The target is a bacterial peptidase.

Target sequence: MSRSGLQAASIVGDAVRAVYDRDHKALSEFGIDFNCSFILGGQIRGEPCRLFQIYAAGNFIESQSECPYFQIGESKYGKPILDRVVRRGTPLDEAVKCVLISMDSTLKSNISVGMPLDLLVYKTDDLAVSRFVSINDDDAYFAHIRSRWGALLREAFHELPEPDWSQMDPERSRPIFDRHIRSMDQ

Starting minibinder: MDDDADDDVYFFLLINDDGSADIMLRDDDELVILSSRRNTLYRIQFDDDDDDMIRIRPIDRRRRR

The predicted pose of the binder on its target:
Amino acid sequence: MSRSGLQAASIVGDAVRAVYDRDHKALSEFGIDFNCSFILGGQIRGEPCRLFQIYAAGNFIESQSECPYFQIGESKYGKPILDRVVRRGTPLDEAVKCVLISMDSTLKSNISVGMPLDLLVYKTDDLAVSRFVSINDDDAYFAHIRSRWGALLREAFHELPEPDWSQMDPERSRPIFDRHIRSMDQ
Amino acid sequence: MDDDADDDVYFFLLINDDGSADIMLRDDDELVILSSRRNTLYRIQFDDDDDDMIRIRPIDRRRRR
């Protein structure tokens, strides 16, 4: 009767593998590659929420406390943002802003990534979806933060100093010999 | 609400098709999911009598209660 998060992940992994083994031949005959990944999240009442990534072979990994998120699909463009912002203790409002900015980076780099987006929050022991929001490309908040993020990135870029080429030029680092090749103007 | 599955267990399964998703676990306390609708999201229920059996169904999206 009692289940653990590891048991849940194992049961789902076994089911995924069983479906793959059963249907692989038929899918291959139609030229379809079964290459899906799966995220399992949730809890047993009174226990912490857990998060797993499950692969077609039925194996799985659990999220690490130092890096408590997974990204799937075309999400590689958002990872630098998540890596810099997300940590244990990140407030909900910051987490939502972060995942939206991360997804914006993905959408800009791959216009075919599917809108609309669904934002779902599950709070421990609710045993139901705690919050669900559908976000279209013209959502006012999303449009605003996307625009501000782009502008702030450009501002940050311009605040960085330009290189000092005189400190990088090997010929300038040997002035004693003059090098007889060239000299700097005043 | 006997249709709402085991009162002690809540799990969801996100199946990646051709969309992107970010899923975060905050403080072992909250799951935050942002997913393209191209991906598929189900509620997972485990059979009361058979630990090897699972059932899937659509996520209940009501938030007004």

All structures and effects on binding described here come from computer prediction, not from experiment.

The first variant changes the binder's F to W at position 11, and the calculation has no preference between it and the start. This first-strand residue lies against the target's A8 and L40 through Q43. The larger ring keeps those contacts and reaches the target's G5, apparently fitting without adding much. The starting design remains the incumbent, the best design so far.

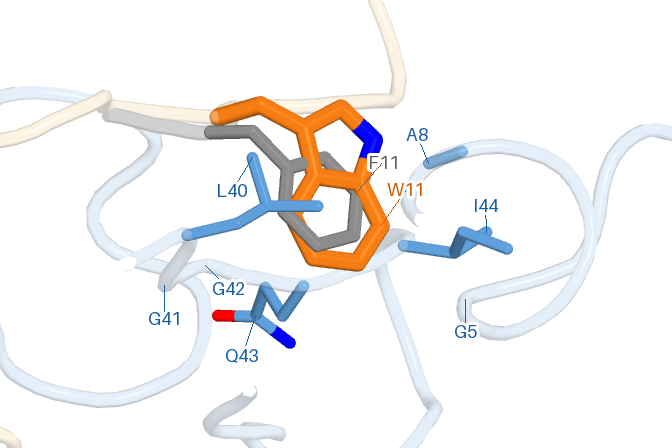
F to W at position 11 beside target G5, A8 and L40 through I44, with the old side chain gray, the new one orange and target residues blue. Only one of the repeated predictions is pictured each time, with dashes for its possible hydrogen bonds; the discussion ignores those that don't recur across predictions.

Changing R to K at position 26, on the second strand, is also neutral. Lysine keeps the positive charge, the hydrogen bond to the backbone of target T90 and the packing on target P91 and L92, while losing touch with target A95.

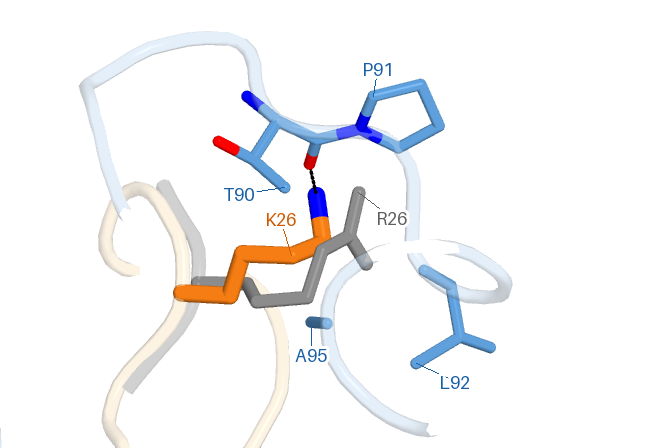
R to K at position 26, with target T90, P91, L92 and A95.

I to D at position 33, on the third strand, is disfavored by the calculation. The backbone still pairs with target L120, but the side chain stops packing on it, and binder S20 and A21 lose hydrogen bonds to the target. A short, charged residue with little tendency to form strands probably suits this hydrophobic setting poorly.

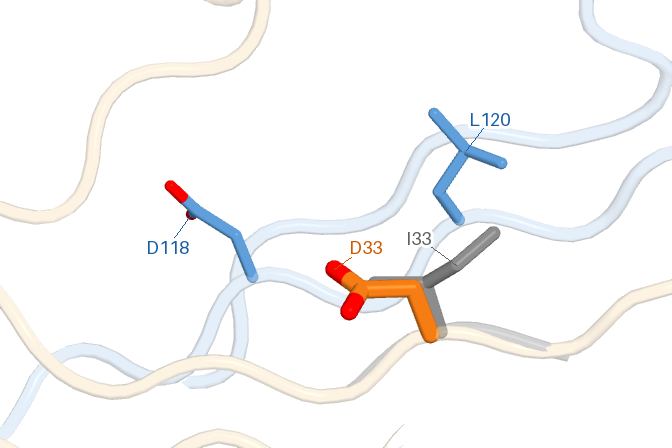
I to D at position 33, with target D118 and L120.

The calculation disfavors R to K at position 26 combined with I to T at position 33. Like aspartate, threonine keeps the backbone bond to target L120 but not the packing. Since the lysine was harmless alone, suspicion falls on the threonine. However, binder K26 now moves to target C49, R50, L51 and P68, so the second strand's placement may matter too.

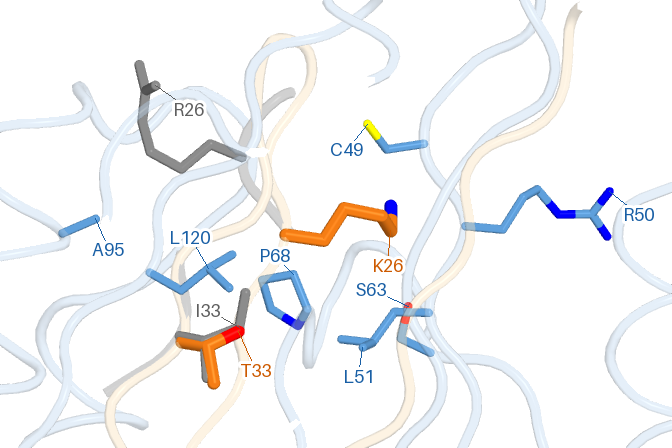
R to K at position 26 and I to T at position 33, with target C49 through L51, P68 and L120.

A variant with A to W at position 21 and D to W at position 22 is disfavored. Binder A21 pairs its backbone with target I72, and binder D22 hydrogen-bonds to target Q71 and S102. The tryptophans lose these bonds and only graze I72 and Q71. Adjacent bulky rings may keep the second strand from seating, though neither can be blamed individually.

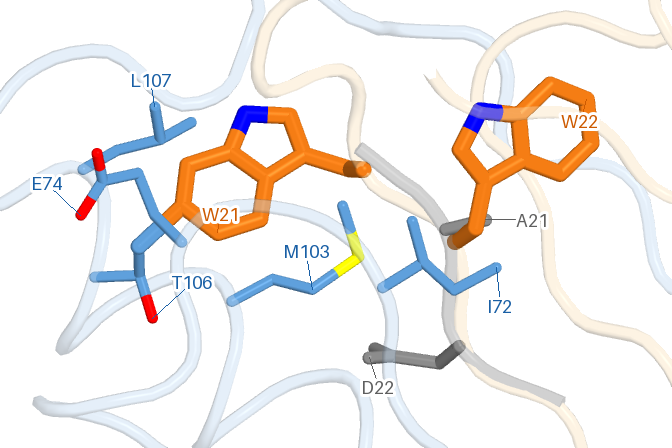
A to W at position 21 and D to W at position 22, with the old binder laid onto the new pose, near target I72, E74 and M103.

N to E at position 16 is favored by the calculation. In the loop after the first strand, the asparagine simply rests on target I72. Glutamate keeps that contact, adds target C36 and G73, and hydrogen-bonds to both the backbone and side chain of target S37. This plausibly extends the strand pairing and secures the loop. The variant becomes the incumbent.

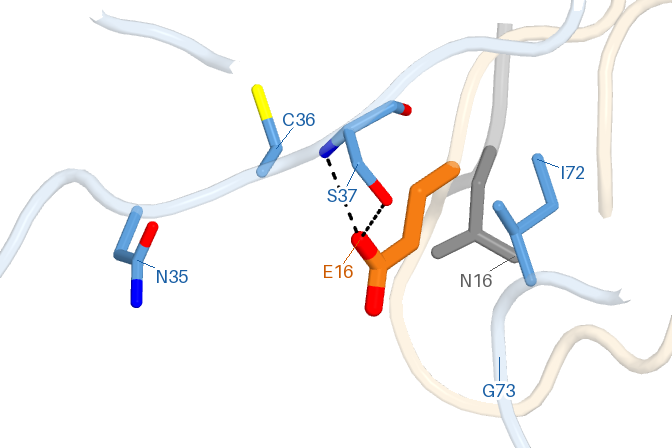
N to E at position 16, with target C36, S37, I72 and G73.

The calculation strongly disfavors L to Y at position 25. In the incumbent, this second-strand leucine packs on target Y69, V86 and A95, the place binder M24 held at the start, which suggests the strand has slid by one residue. Tyrosine instead lies against target C49, R50, L51 and P68. Its large, polar-tipped ring may not fit the leucine's hydrophobic site.

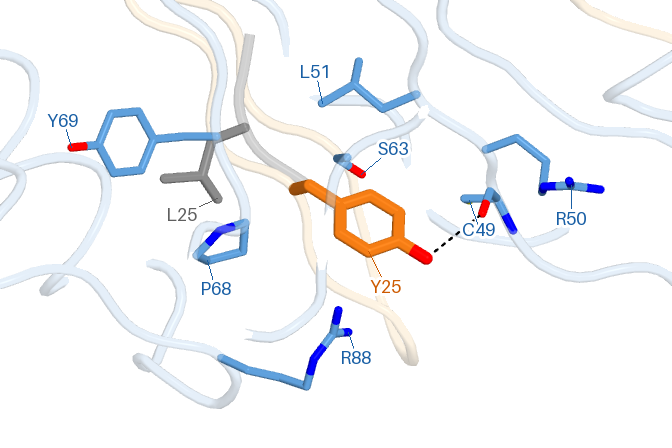
L to Y at position 25, with target C49 through L51, P68 and Y69.

Y to R at position 10, together with I to P at position 33, is heavily disfavored. The model cannot place this binder reliably, so there are no new contacts to interpret. Arginine removes a ring that packs on target Y122, L127 and A128, while proline lacks the amide hydrogen used in strand pairing with target L120. Either could be responsible.

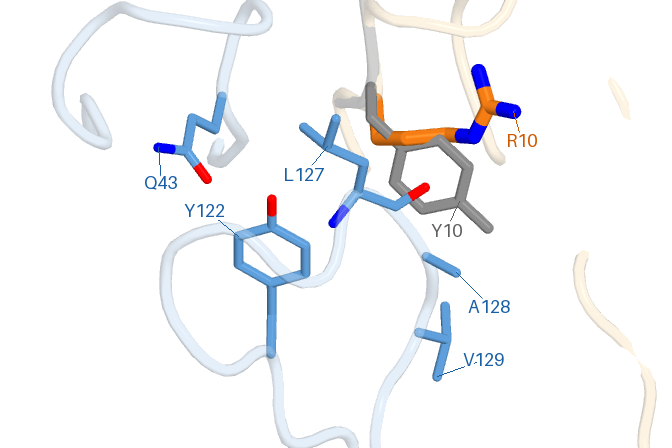
Y to R at position 10, with target Q43, Y122, L127 and A128.

Combining F to W at position 11 with D to L at position 27 is favored by the calculation. Tryptophan again adds target G5. In the loop after the second strand, an aspartate that hardly reaches target T90 gives way to a leucine packed on target L92 and A95. The tryptophan's earlier neutrality points toward position 27, but that test preceded E16, so the credit stays with the pair. Both edits join E16 in the new incumbent, even though binder I33 loses its packing on target L120.

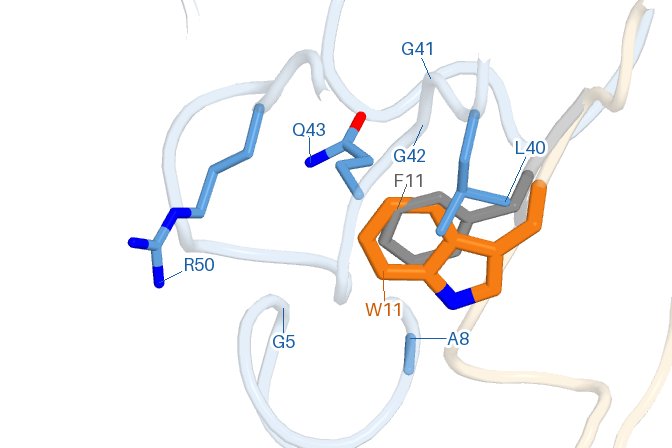
F to W at position 11, with target G5, A8, L40 through Q43 and R50.

D to N at position 22 with R to L at position 65 leaves the prediction essentially unchanged. Asparagine keeps the backbone pairing with target I72 and adds a hydrogen bond and packing there, but binder E16 loses some of its hold on target S37 and I72. Position 65, at the binder's tail, has no lasting target contact with either residue.

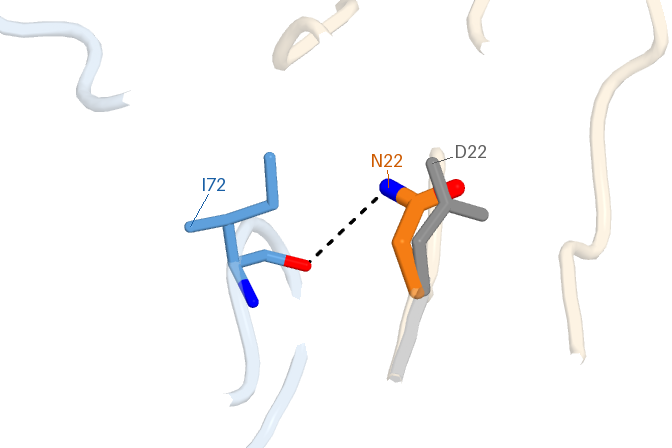
D to N at position 22, with target I72.

A to S at position 21 plus F to Q at position 46 is disfavored by the calculation. Serine retains alanine's packing on target E74, M103 and V113 and adds a hydrogen bond to the E74 backbone. On the fourth strand, glutamine gives up phenylalanine's contacts with target R3, A8, I11 and V12. Losing this cover over a hydrophobic helix face is the likelier cause, although the edits are not separated.

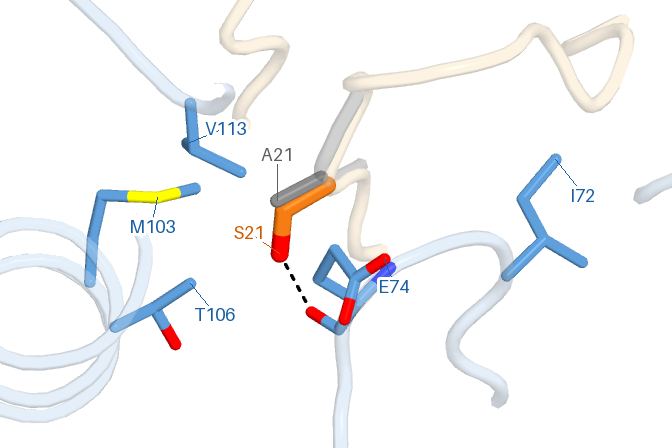
A to S at position 21, with target E74, M103 and V113.

On its own, D to N at position 22 is neither favored nor disfavored. The gains at target I72 and the losses around binder E16 recur, suggesting that they offset each other.

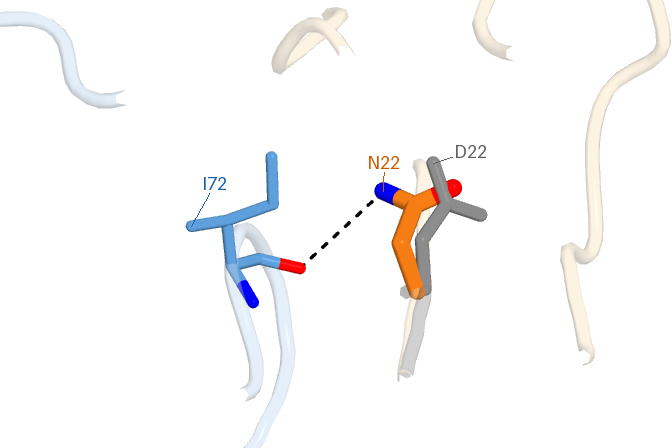
D to N at position 22 as a single edit, with target I72.

The calculation is indifferent to D to Y at position 47. This loop residue bonds to target R3 through its backbone, which either amino acid can supply, and the ring finds no packing partner on the target.

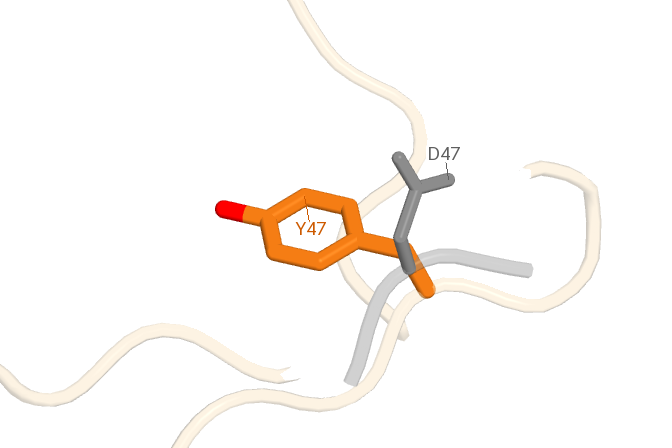
D to Y at position 47, with no target residue close enough to draw.

R to L at position 65 alone makes no appreciable difference, as expected where neither side chain stays in contact with the target.

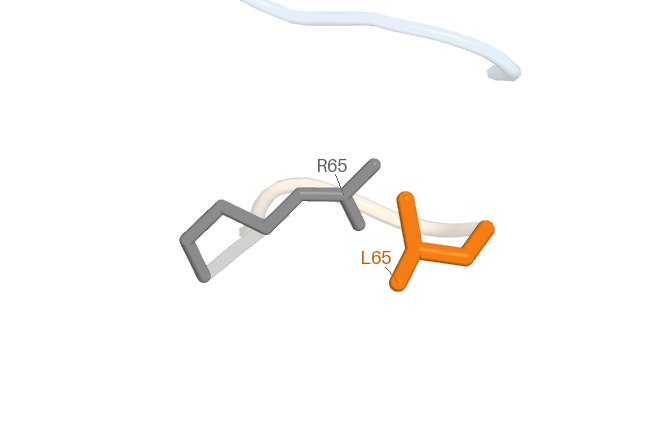
R to L at position 65, with the old binder laid onto the new pose and no target residue close enough to draw.

Pairing D to N at position 22 with S to T at position 36 comes out level with the incumbent. In the loop after the third strand, serine only brushes the target, whereas threonine's extra methyl group lets it pack on target V113. Asparagine again gains contact with target I72 while binder E16 loses bonds to target S37.

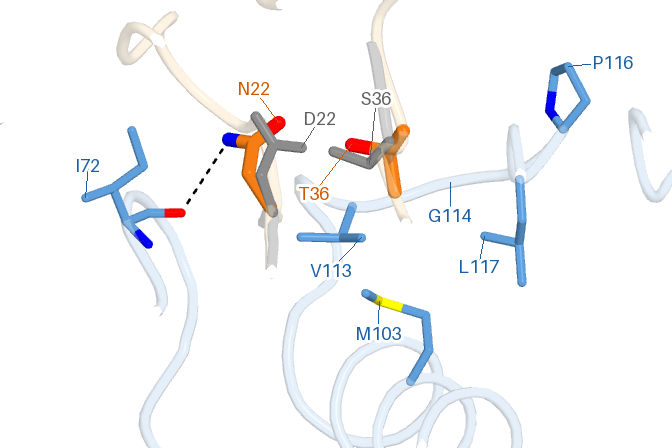
D to N at position 22 and S to T at position 36, with target I72, V113, G114, P116 and L117.

L to E at position 27 is neutral in the calculation. Glutamate trades packing on target L92 and A95 for a hydrogen bond to the backbone of target G89, while binder L25 picks up the A95 contact. A hydrophobic residue is therefore not essential here, and leucine's packing is at most a partial explanation of the earlier gain. The incumbent keeps L27.

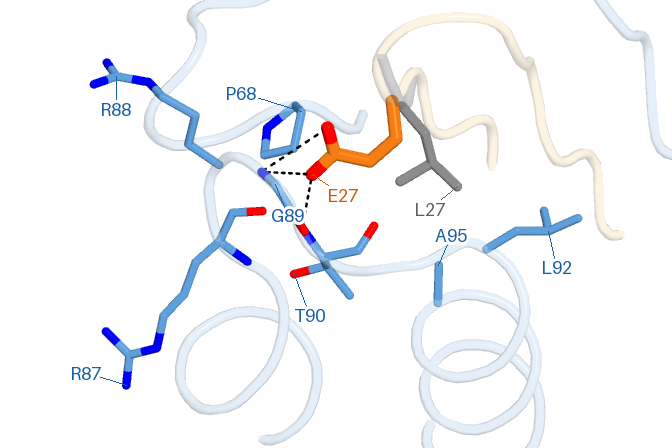
L to E at position 27, with target G89, L92 and A95.

D to N at position 8 also draws no preference. Just before the first strand, asparagine keeps the backbone bond to target R45 but loses the salt bridge, which suggests the charge pair contributes little.

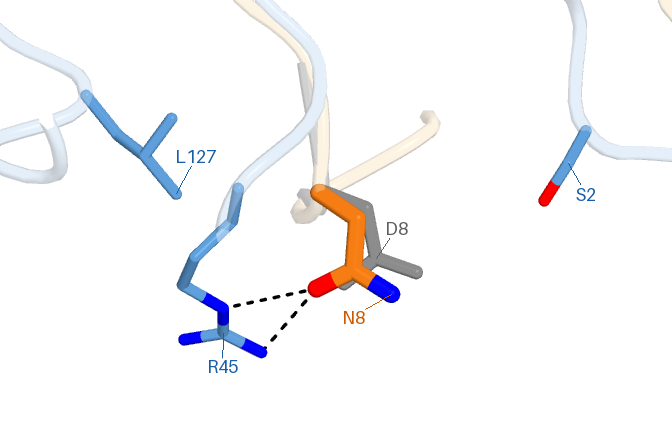
D to N at position 8, with target S2, R45 and L127.

The best design overall carries F to W at position 11, N to E at position 16 and D to L at position 27. The calculation favors it over the start and models its interface with confidence.

Its sequence: MDDDADDDVYWFLLIEDDGSADIMLRLDDELVILSSRRNTLYRIQFDDDDDDMIRIRPIDRRRRR

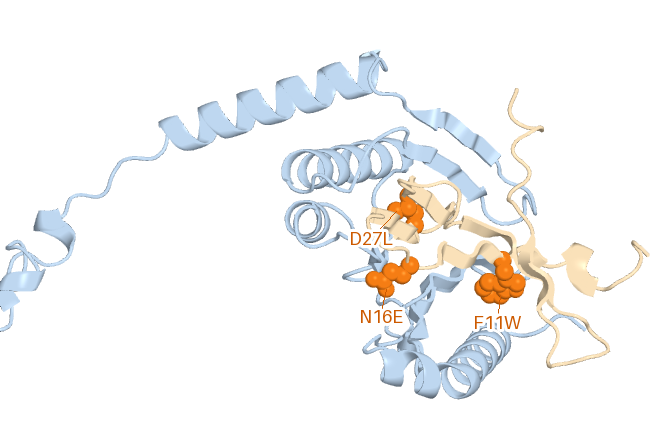
The final complex, with the target pale blue, the binder pale orange and the side chains that differ from the start as orange spheres.

The predictions favor a binder that pairs its strands with the target's. Binder positions 10, 12, 14 and 16 bond to the backbone of target Q43, G41, I39 and S37. Positions 22, 24 and 26 do so with target I72, F70 and P68, and positions 31, 33 and 35 with target Y122, L120 and D118. Glutamate at position 16, with its added bonds to target S37, is the only edit favored in isolation.

Around this framework, the modelled interface favors hydrophobic side chains: F or W at binder position 11, leucine at 25 against target Y69 and V86, isoleucine at 33, and probably phenylalanine at 46 over the target's A8, I11 and V12. Binder Y10 and L34 also pack extensively, though neither is tested alone. Position 27 accepts leucine or glutamate, position 22 accepts aspartate or asparagine, and positions 8, 36, 47 and 65 tolerate the edits tried. The predictions argue against tyrosine at 25, paired tryptophans at 21 and 22, and aspartate at 33. Threonine or proline at 33 and glutamine at 46 are also suspect, though each appears only alongside another edit.